# Mutating a nanobody against a bacterial alpha/beta hydrolase

The target, a bacterial alpha/beta hydrolase: MAFANVNGQKIFYKDSGGRGPAVVLAHGFLMDSSMFDAQVAALSDKFRVVTWDERGFGQTEYDGKPFTYWDSANDCLALMTHLGIDSAVVGGMSQGGFLSLRAALTAPERVRALVLIDTAADNDGPEILAGYRQMVDTWVTHGPVDDLVNIIANIIIADERENPKWIAKWKARPKEAMVHPSGCLLERDDISARLGEIACPAIIIHGTNDTAISAERAEALRKGLRNAGDIVWVQGAAHAANLTHPHAVNPPLRAFLERVA

The starting nanobody, numbered sequentially along its chain: DVQLVESGGGLVQPGGSLRLSCAASGFTSSINRMGWFRQAPGKEREFIGAIFWSSGLAFYAVSEKGRFTISRDNSKNTLYLQMNSLRPEDTAVYYCAAITPGSAYPFLYNYWGQGTLVTVSS

The two are predicted to dock like this:
């Protein structure tokens, strides 16, 4: 475990090391790099797996200012440079996918392939965004109260053993830490029209019970990308399929990585 | 069948008070939260506030300045809106709404009442 000073931020990362092809994975909203522990364990025998904490989450010490997923994409690329990684498979879950797509648009020569878990290229419609703004207002005003965090945990994770662990992490942070990361999430641009610019191979992995990003949005992502295979549907998984269903995620992910790396 | 029935609307002078009620019936699953909305003529529907049903924790729209209080009575499955210091601008149809667990859109209200008219007129 280590820190990298890049783009004016102190980024926390973990690097499995070794000489294999690099795989760089970014976590979802309210998550941290530990959500990939099962992937690291399954892949580090053949791949150099790097996981990192995004601005506003985990152990990353960011400058506390507003940012976008384009800034996060540049953080990923700068971390790769810091680690001596010229090109890698880049991916993530949900917001990790948002930034990974943007990294592929920003520096296509640095992204060998994409791993896209429970993610999309578009944004939500105005009614759903208004609901999320109400959630953010509640969190900032009252904190991560049980009524709210139980709803959120069941959207993202929906696992009785994992939910309490993540809720405890959320309650350990200042409630104001939610402000800029939520702004990044809610105000993100829709890059659907630019998906055709991405030529690299992609694997799309999606939970069948994901209510944060619908199956239709996963299909739109697949159709927009030039080189995406059939979606790997994870039966029964919610929004964090790689965390809750690693036995269903890891084999097709490994097979994909062996083909493209 | 799920029903939300508002009552307590009517004509009131500026500066007056009203208490609205919303009786909930027919829910086969638990209620996650209930809320109050209003729609003035020619305007979009406006969020007033809501209450998490289990805990009784109320929260309000950022624009709300403390004249309204939301409460509930679990034993009667009834939501309340206490409105004080009423102004002509508060004239609207007031709606109650509910969210249940397991909705595909857990922040979008999926049950609505028919509304009750409040008129604030000098």
């Amino acid at each position: 475990m280590a820190f990298a000073n890049v783009n004016g931020q102190k980024i926390f990362y973990k690097d499995s090391g070794g000489r294999g092809p690099a795989v760089v994975l970014a976590h979802g909203f309210l998550m941290d790099s530990s959500m990939f522990d099962a992937q690291v364990a399954a892949l580090s025998d053949k791949f150099r797996v790097v996981t990192w904490d995004e601005r506003g989450f985990g152990q990353t010490e960011y400058d506390g200012k507003p940012f976008t997923y384009w800034d996060s994409a540049n953080d990923c690329l700068a971390l790769m440079t810091h680690l001596g990684i010229d090109s890698a498979v880049v991916g993530g879950m949900s917001q990790g996918g948002f930034l990974s797509l943007r990294a592929a648009l920003t520096a296509p020569e640095r992204v060998r392939a994409l791993v896209l878990i429970d993610t999309a290229a578009d944004n939500d419609g105005p009614e759903i965004l208004a609901g999320y703004r109400q959630m953010v207002d509640t969190w900032v005003t009252h904190g991560p109260v049980d009524d709210l965090v139980n709803i959120i945990a069941n959207i993202i994770i929906a696992d009785e053993r994992e939910n309490p662990k993540w809720i405890a992490k959320w309650k350990a942070r200042p409630k104001e830490a939610m402000v800029h990361p939520s702004g990044c999430l809610l105000e993100r641009d829709d890059i659907s029209a630019r998906l055709g610019e991405i030529a690299c191979p992609a694997i799309i992995i999606h939970g069948t019970n994901d209510t944060a990003i619908s199956a239709e949005r996963a299909e739109a992502l697949r159709k927009g990308l030039r080189n995406a295979g059939d979606i790997v549907w994870v039966q029964g998984a919610a929004h964090a399929a790689n965390l809750t269903h690693p036995h269903a995620v890891n084999p097709p992910l490994r097979a994909f990585l062996e083909r493209v790396a | 069948d799920v029903q939300l029935v508002e009552s307590g609307g009517g004509l009131v002078q500026p500066g007056g008070s009203l208490r609205l009620s919303c009786a909930a019936s027919g829910f086969t699953s638990s209620i996650n939260r209930m809320g109050w909305f209003r729609q003035a003529p020619g305007k979009e529907r406006e969020f007033i506030g809501a209450i998490f049903w289990s805990s009784g924790l109320a929260f309000y729209a950022v624009s709300e300045k403390g004249r309204f209080t939301i409460s509930r009575d679990n034993s009667k499955n009834t939501l309340y809106l206490q409105m004080n210091s009423l102004r002509p601008e508060d004239t609207a149809v007031y709606y109650c709404a509910a969210i249940t667990p397991g909705s595909a859109y857990p922040f979008l209200y999926n049950y609505w009442g028919q509304g009750t008219l409040v008129t604030v007129s000098s």

Every structure and binding outcome here is predicted, not measured.

## Step 1: F52Q

Is F52Q predicted to make the nanobody less effective at binding?

Result: Yes, far less effective. In the starting design, F52 in the binder's CDR2 loop rests against target T138 and D147. With glutamine, no reliable binding arrangement emerges, suggesting that a flexible polar side chain cannot replace the ring's broad surface. The starting design remains the current lead.

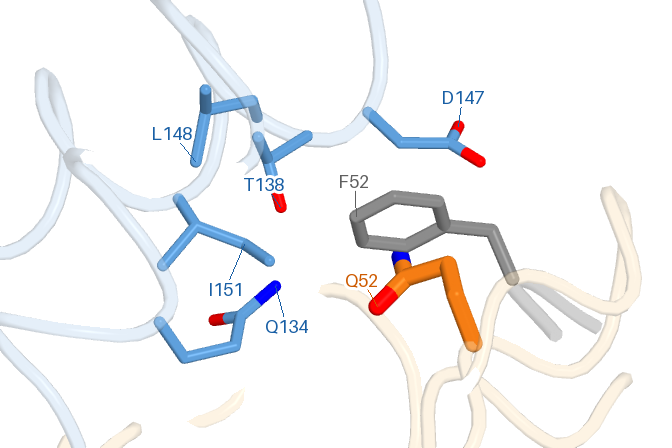
F52Q, with the old side chain in gray, the new one in orange, and target Q134, T138, D147, L148 and I151 in blue. In every panel, a dashed line is a polar contact in that particular model; the text follows the consensus of the predictions, so the two can differ.

## Step 2: F59K

Does F59K hurt predicted binding?

Result: Yes, it hurts badly. Binder F59, in CDR2, only grazes target Q134, T138 and H142, yet the lysine variant cannot be placed with confidence. Those light contacts hardly explain so large a loss, though a charge may be unwelcome here.

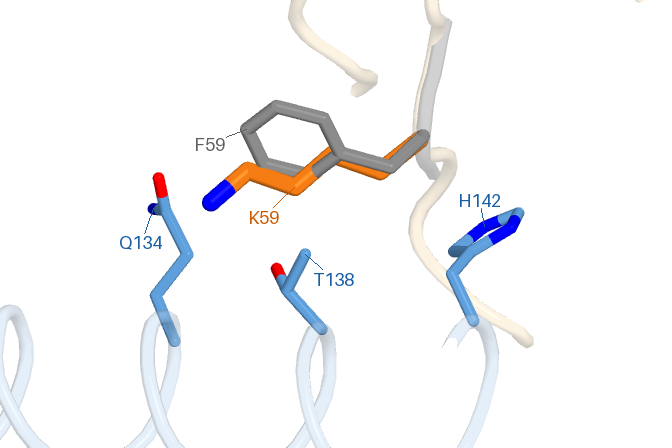
F59K overlaid on the current lead's pose, near target Q134, T138 and H142.

## Step 3: F52Q, Y105F and F107H

Suppose you are considering the F52Q, Y105F and F107H variant. Is it predicted to bind better or worse than the current lead?

Result: Much worse. In the binder's CDR3, Y105 meets target I128, while F107 occupies a largely hydrophobic patch of target G131, Y132, M135, L148, I151 and I155. The variant has no dependable placement. Histidine may be too polar for that patch, but F52Q is already damaging by itself.

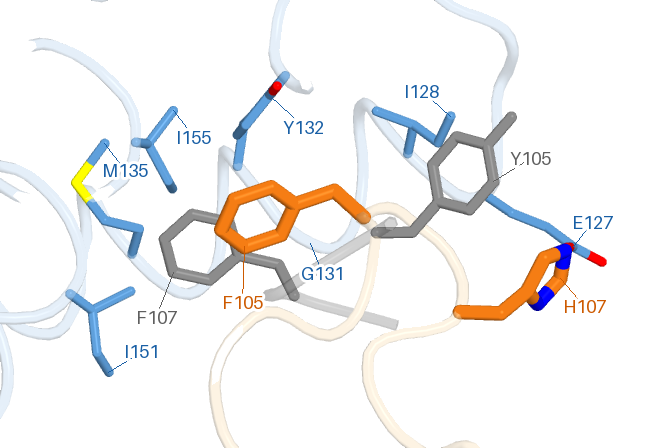
Y105F and F107H overlaid on the current lead's pose, near target I128, Y132, M135 and I151.

## Step 4: S55N, F59Y and L108I

Would you say that S55N, F59Y and L108I together favor predicted binding?

Result: No, they are strongly unfavorable. In the current lead, binder S55 hydrogen-bonds to target D147, binder F59 brushes the surface, and binder L108 leans on target E127. The variant's position is uncertain. Asparagine might disturb the hydrogen bond, but no single mutation can be blamed.

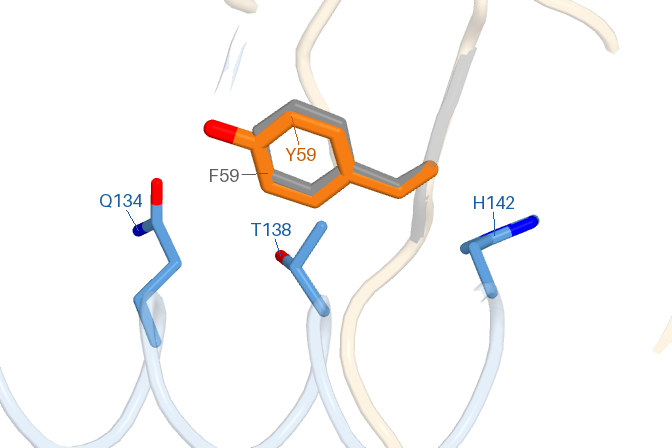
F59Y overlaid on the current lead's pose, near target Q134, T138 and H142.

## Step 5: S29F, L57K and F107W

If the current lead acquires S29F, L57K and F107W, which way does predicted binding move?

Result: Sharply downward. Binder S29, in CDR1, has no steady partner, binder L57 lies against target H142 and V145, and binder F107 sits in the hydrophobic patch. No convincing complex emerges after the change. Lysine may suit leucine's site poorly, but the three effects cannot be separated.

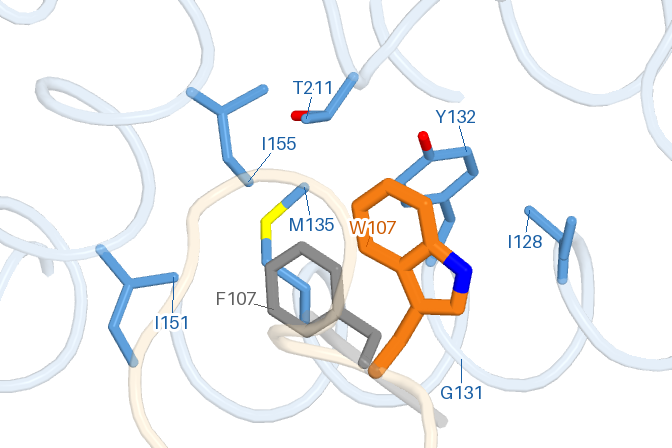
F107W overlaid on the current lead's pose, near target Y132, M135, I151 and I155.

## Step 6: L57I

Does L57I make the binder less effective in the predictions?

Result: Yes, less effective. The binder's leucine touches target H142 and V145, whereas the isoleucine variant has no trustworthy placement. Isoleucine is the same size but branches closer to the backbone, so shape probably matters at this CDR2 position.

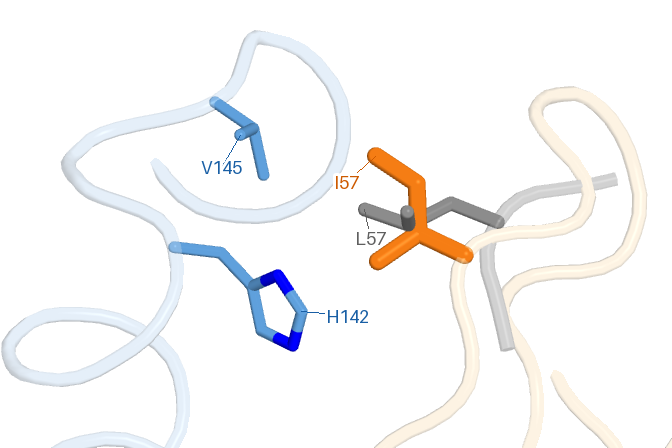
L57I beside target H142 and V145.

## Step 7: R33K, A58T and L108D

Do R33K, A58T and L108D hurt computed binding?

Result: Yes, severely. Binder R33 and A58 lightly touch target I151 and H142, respectively, and binder L108 rests on target E127. The variant's contacts are unresolved. An aspartate beside that glutamate could cause charge repulsion, although the other mutations may contribute.

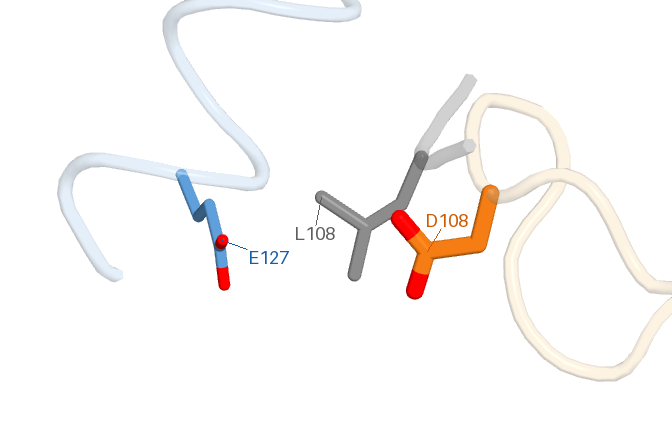
L108D beside target E127.

## Step 8: R33Y, A104R and P106G

Before ordering the R33Y, A104R and P106G variant, should you expect better or worse binding?

Result: Worse; predicted binding drops. Binder R33 skims target I151, while in CDR3, A104 skims target T211 and P106 presses against target I155. The variant finds no clear binding position. Glycine removes proline's ring and may loosen the loop, but its effect is not isolated.

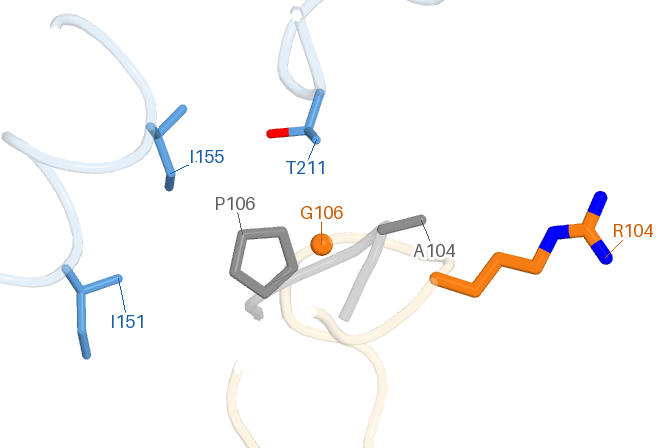
P106G and A104R overlaid on the current lead's pose, near target I151, I155 and T211.

## Step 9: R33I

Is R33I a favorable change for predicted binding?

Result: Yes, highly favorable. Arginine at this CDR1 position makes only glancing contact with target I151, whereas isoleucine nestles against it. Binder F52 also gains contact with target I151, and binder P106 with target Y132. A compact hydrophobic side chain probably suits this nonpolar spot better than a long charged one, letting the neighboring loops settle. The R33I variant becomes the current lead.

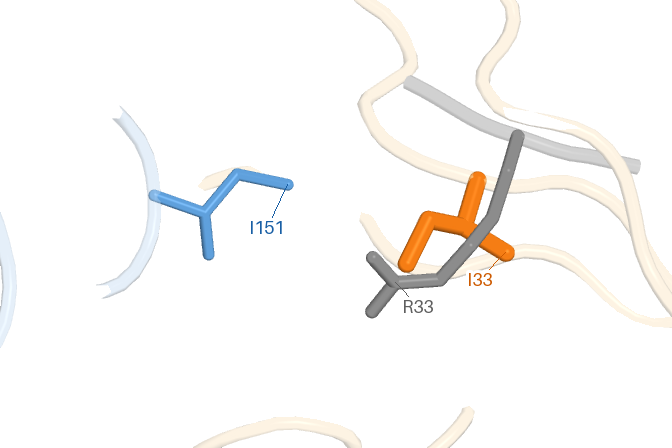
R33I beside target I151.

## Step 10: I33Q, S55M and Y109D

Imagine the current lead with I33Q, S55M and Y109D. Where does modelled binding go?

Result: Far downward. Beforehand, binder I33 meets target I151, and binder S55 and Y109 hydrogen-bond to target D147 and Q134, respectively. Afterward, the complex cannot be modelled reliably. All three interactions may suffer: glutamine is polar, methionine lacks serine's hydroxyl, and aspartate lacks tyrosine's reach.

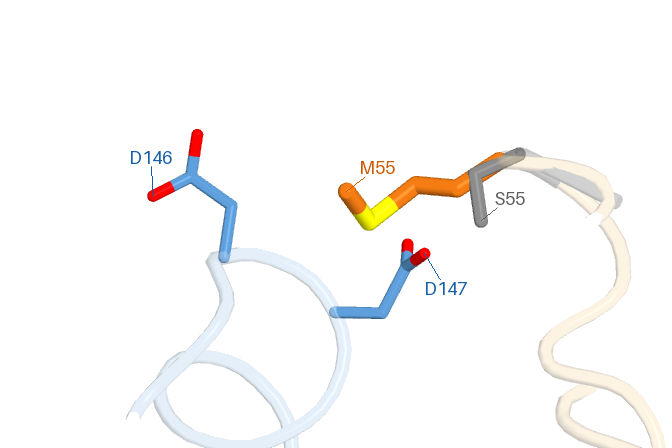
S55M overlaid on the current lead's pose, near target D146 and D147.

## Step 11: I33Q, L57A and A58P

Are I33Q, L57A and A58P expected to leave the binder less effective?

Result: Yes, much less effective in the prediction. Binder I33 normally contacts target I151, and binder L57 contacts target H142 and V145, with binder A58 just reaching that histidine. This variant's placement is doubtful. Lost hydrophobic contact is a plausible cause, and proline might also distort CDR2.

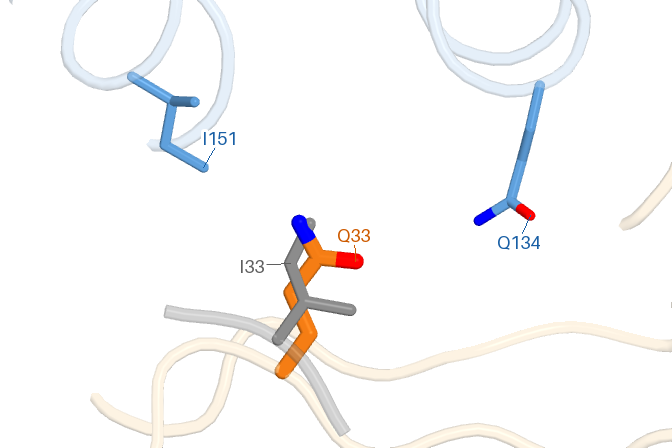
I33Q beside target Q134 and I151.

## Step 12: A104K, F107W and N110D

Do A104K, F107W and N110D hurt predicted binding?

Result: No, they help. In the current lead, binder F107 contacts target G131, M135, L148 and I151. Tryptophan keeps these partners and adds target Y132, I152 and I155. Binder position 104 still only brushes target T211, and position 110 has no steady contact either way.

The larger ring may fill the patch better, but it cannot take sole credit, and it also appears in the much poorer variant of step 5. All three CDR3 mutations join R33I in the current lead.

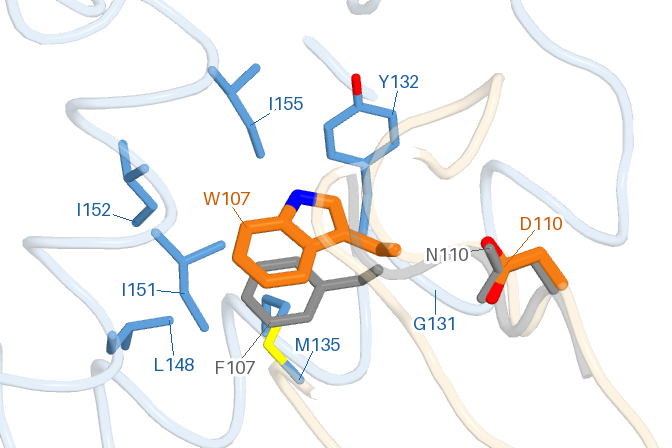
F107W and N110D, with target G131, Y132, M135, L148, I151, I152 and I155.

## Step 13: L57A, P106A and W107F

You could order a variant carrying L57A, P106A and W107F. Is its predicted binding better or worse than the current lead's?

Result: Far worse. Binder A57 loses leucine's contact with target V145 and only grazes target D147. Binder A106 keeps target Y132 and I155, but trades close contact with target T211 and A212 for a backbone-to-backbone hydrogen bond to T211. Binder F107 reaches the same residues as tryptophan.

Binder S54 and Y109 gain hydrogen bonds to target D147 and Q134, respectively, yet these apparently cannot offset the smaller side chains.

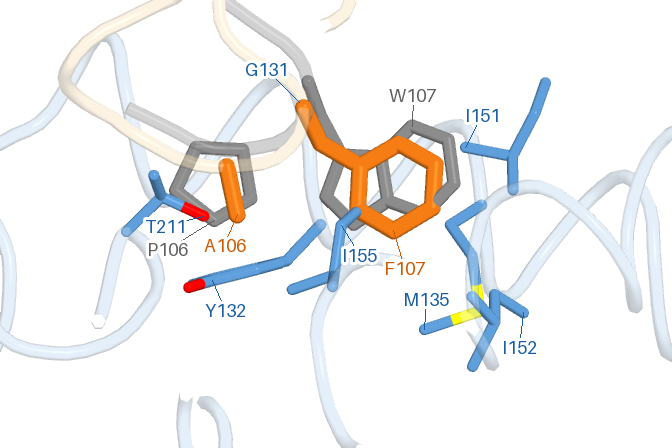
W107F and P106A, with target Y132, M135, I151, I155 and T211.

## Step 14: F59H, Y105F and P106I

Could you say whether the predictions favor F59H, Y105F and P106I?

Result: No, the combination is very unfavorable. Binder F59 lies against target M135 and T138. Histidine gives up the methionine and meets target D137, T138, T141 and H142, hydrogen-bonding to the last. Binder F105 merely skims target I128 and T211, where tyrosine sits firmly on I128. Binder I106 keeps target Y132 and I155 but loses T211 and A212.

Elsewhere, binder I33 loses target M135, and binder W107 loses target Y132 and I152. The new polar contacts seem a poor exchange for a loosened hydrophobic center.

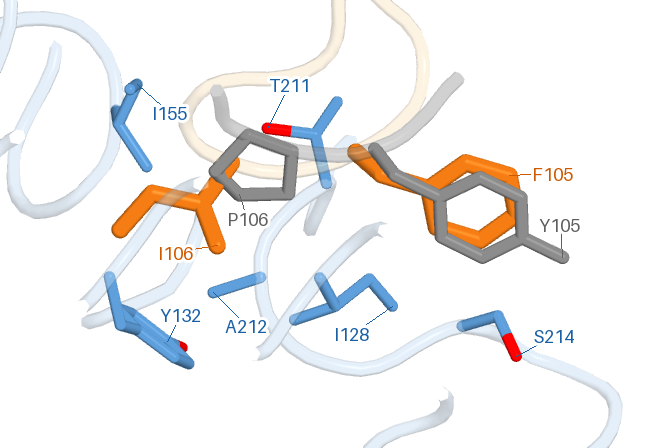
P106I and Y105F, with target I128, Y132, I155, T211 and A212.

## Step 15: I33F

If the current lead takes on I33F, which way does computed binding move?

Result: Steeply downward. Binder I33 contacts target M135 and I151, but phenylalanine retains only I151. Binder F59 also loses target M135, and binder P106 loses target Y132. Being hydrophobic is apparently not enough here: the bulkier ring may nudge its neighbors out of place.

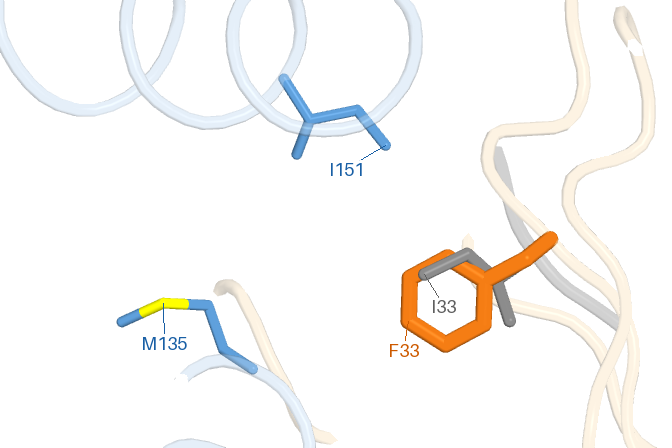
I33F beside target M135 and I151.

## Step 16: S54I, L57A and W107F

Do S54I, L57A and W107F render the binder less effective, as modelled?

Result: Yes, less effective. Binder position 54 stays in faint contact with target D147, and binder F107 keeps all of tryptophan's partners. Binder A57 loses target V145 and has no steady contact left. That loss is a plausible cause, echoing step 13, although neither step isolates L57A. The current lead stands.

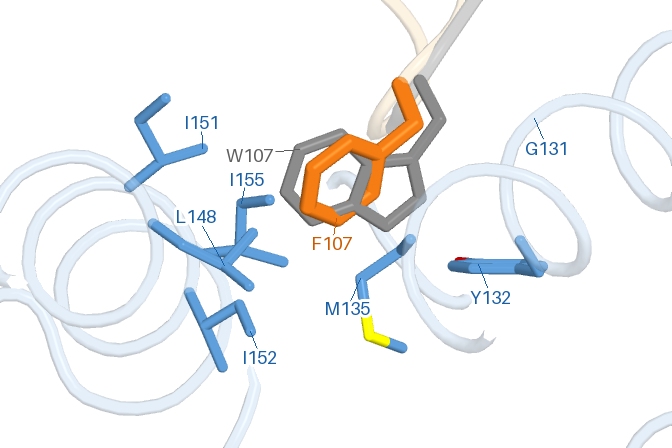
W107F among target G131, Y132, M135, L148, I151, I152 and I155.

## The design with R33I, A104K, F107W and N110D

The highest-ranked variant comes from step 12 and is predicted to bind far better than the starting design, with a confidently modelled interface.

Its sequence: DVQLVESGGGLVQPGGSLRLSCAASGFTSSINIMGWFRQAPGKEREFIGAIFWSSGLAFYAVSEKGRFTISRDNSKNTLYLQMNSLRPEDTAVYYCAAITPGSKYPWLYDYWGQGTLVTVSS

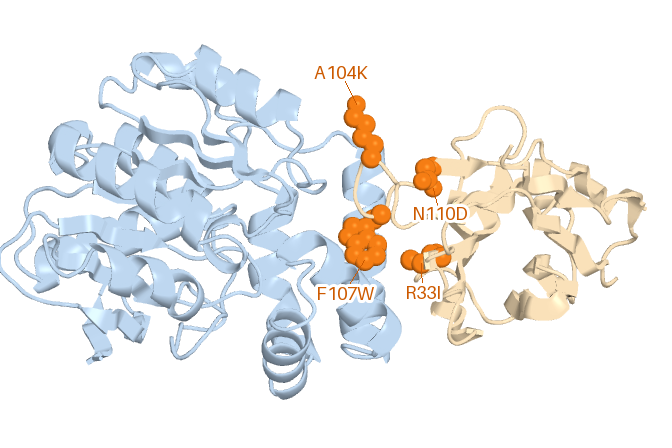
The whole final complex, with the target in pale blue, the binder in pale orange, and the side chains changed by R33I, A104K, F107W and N110D as orange spheres.

## What this target wants from a binder

The predictions favor a close fit to the hydrophobic helical surface around target Y132, M135, L148, I151, I152 and I155. The clearest preference is for a compact aliphatic side chain at binder position 33, where isoleucine far outranks both arginine and phenylalanine. An aromatic ring at binder position 107 covers the center of the patch, with tryptophan ranking best in the company of K104 and D110.

Around that center, the predictions favor keeping the binder's aromatic F52 and F59 and its leucine at 57, each supported by a single mutation. They also favor the hydroxyl of S55, the rings of Y105 and P106, and the nonpolar L108, though these binder residues are only changed in combinations. Binder N32 and framework F47 contact target I151 and Q134, respectively, but remain untested.

The changes to avoid, on these predictions, are polar or charged replacements for the hydrophobic contacts, extra bulk at binder position 33, and a shortened or differently branched side chain at 57. Added hydrogen bonds do not rescue the variants that give up nonpolar contact.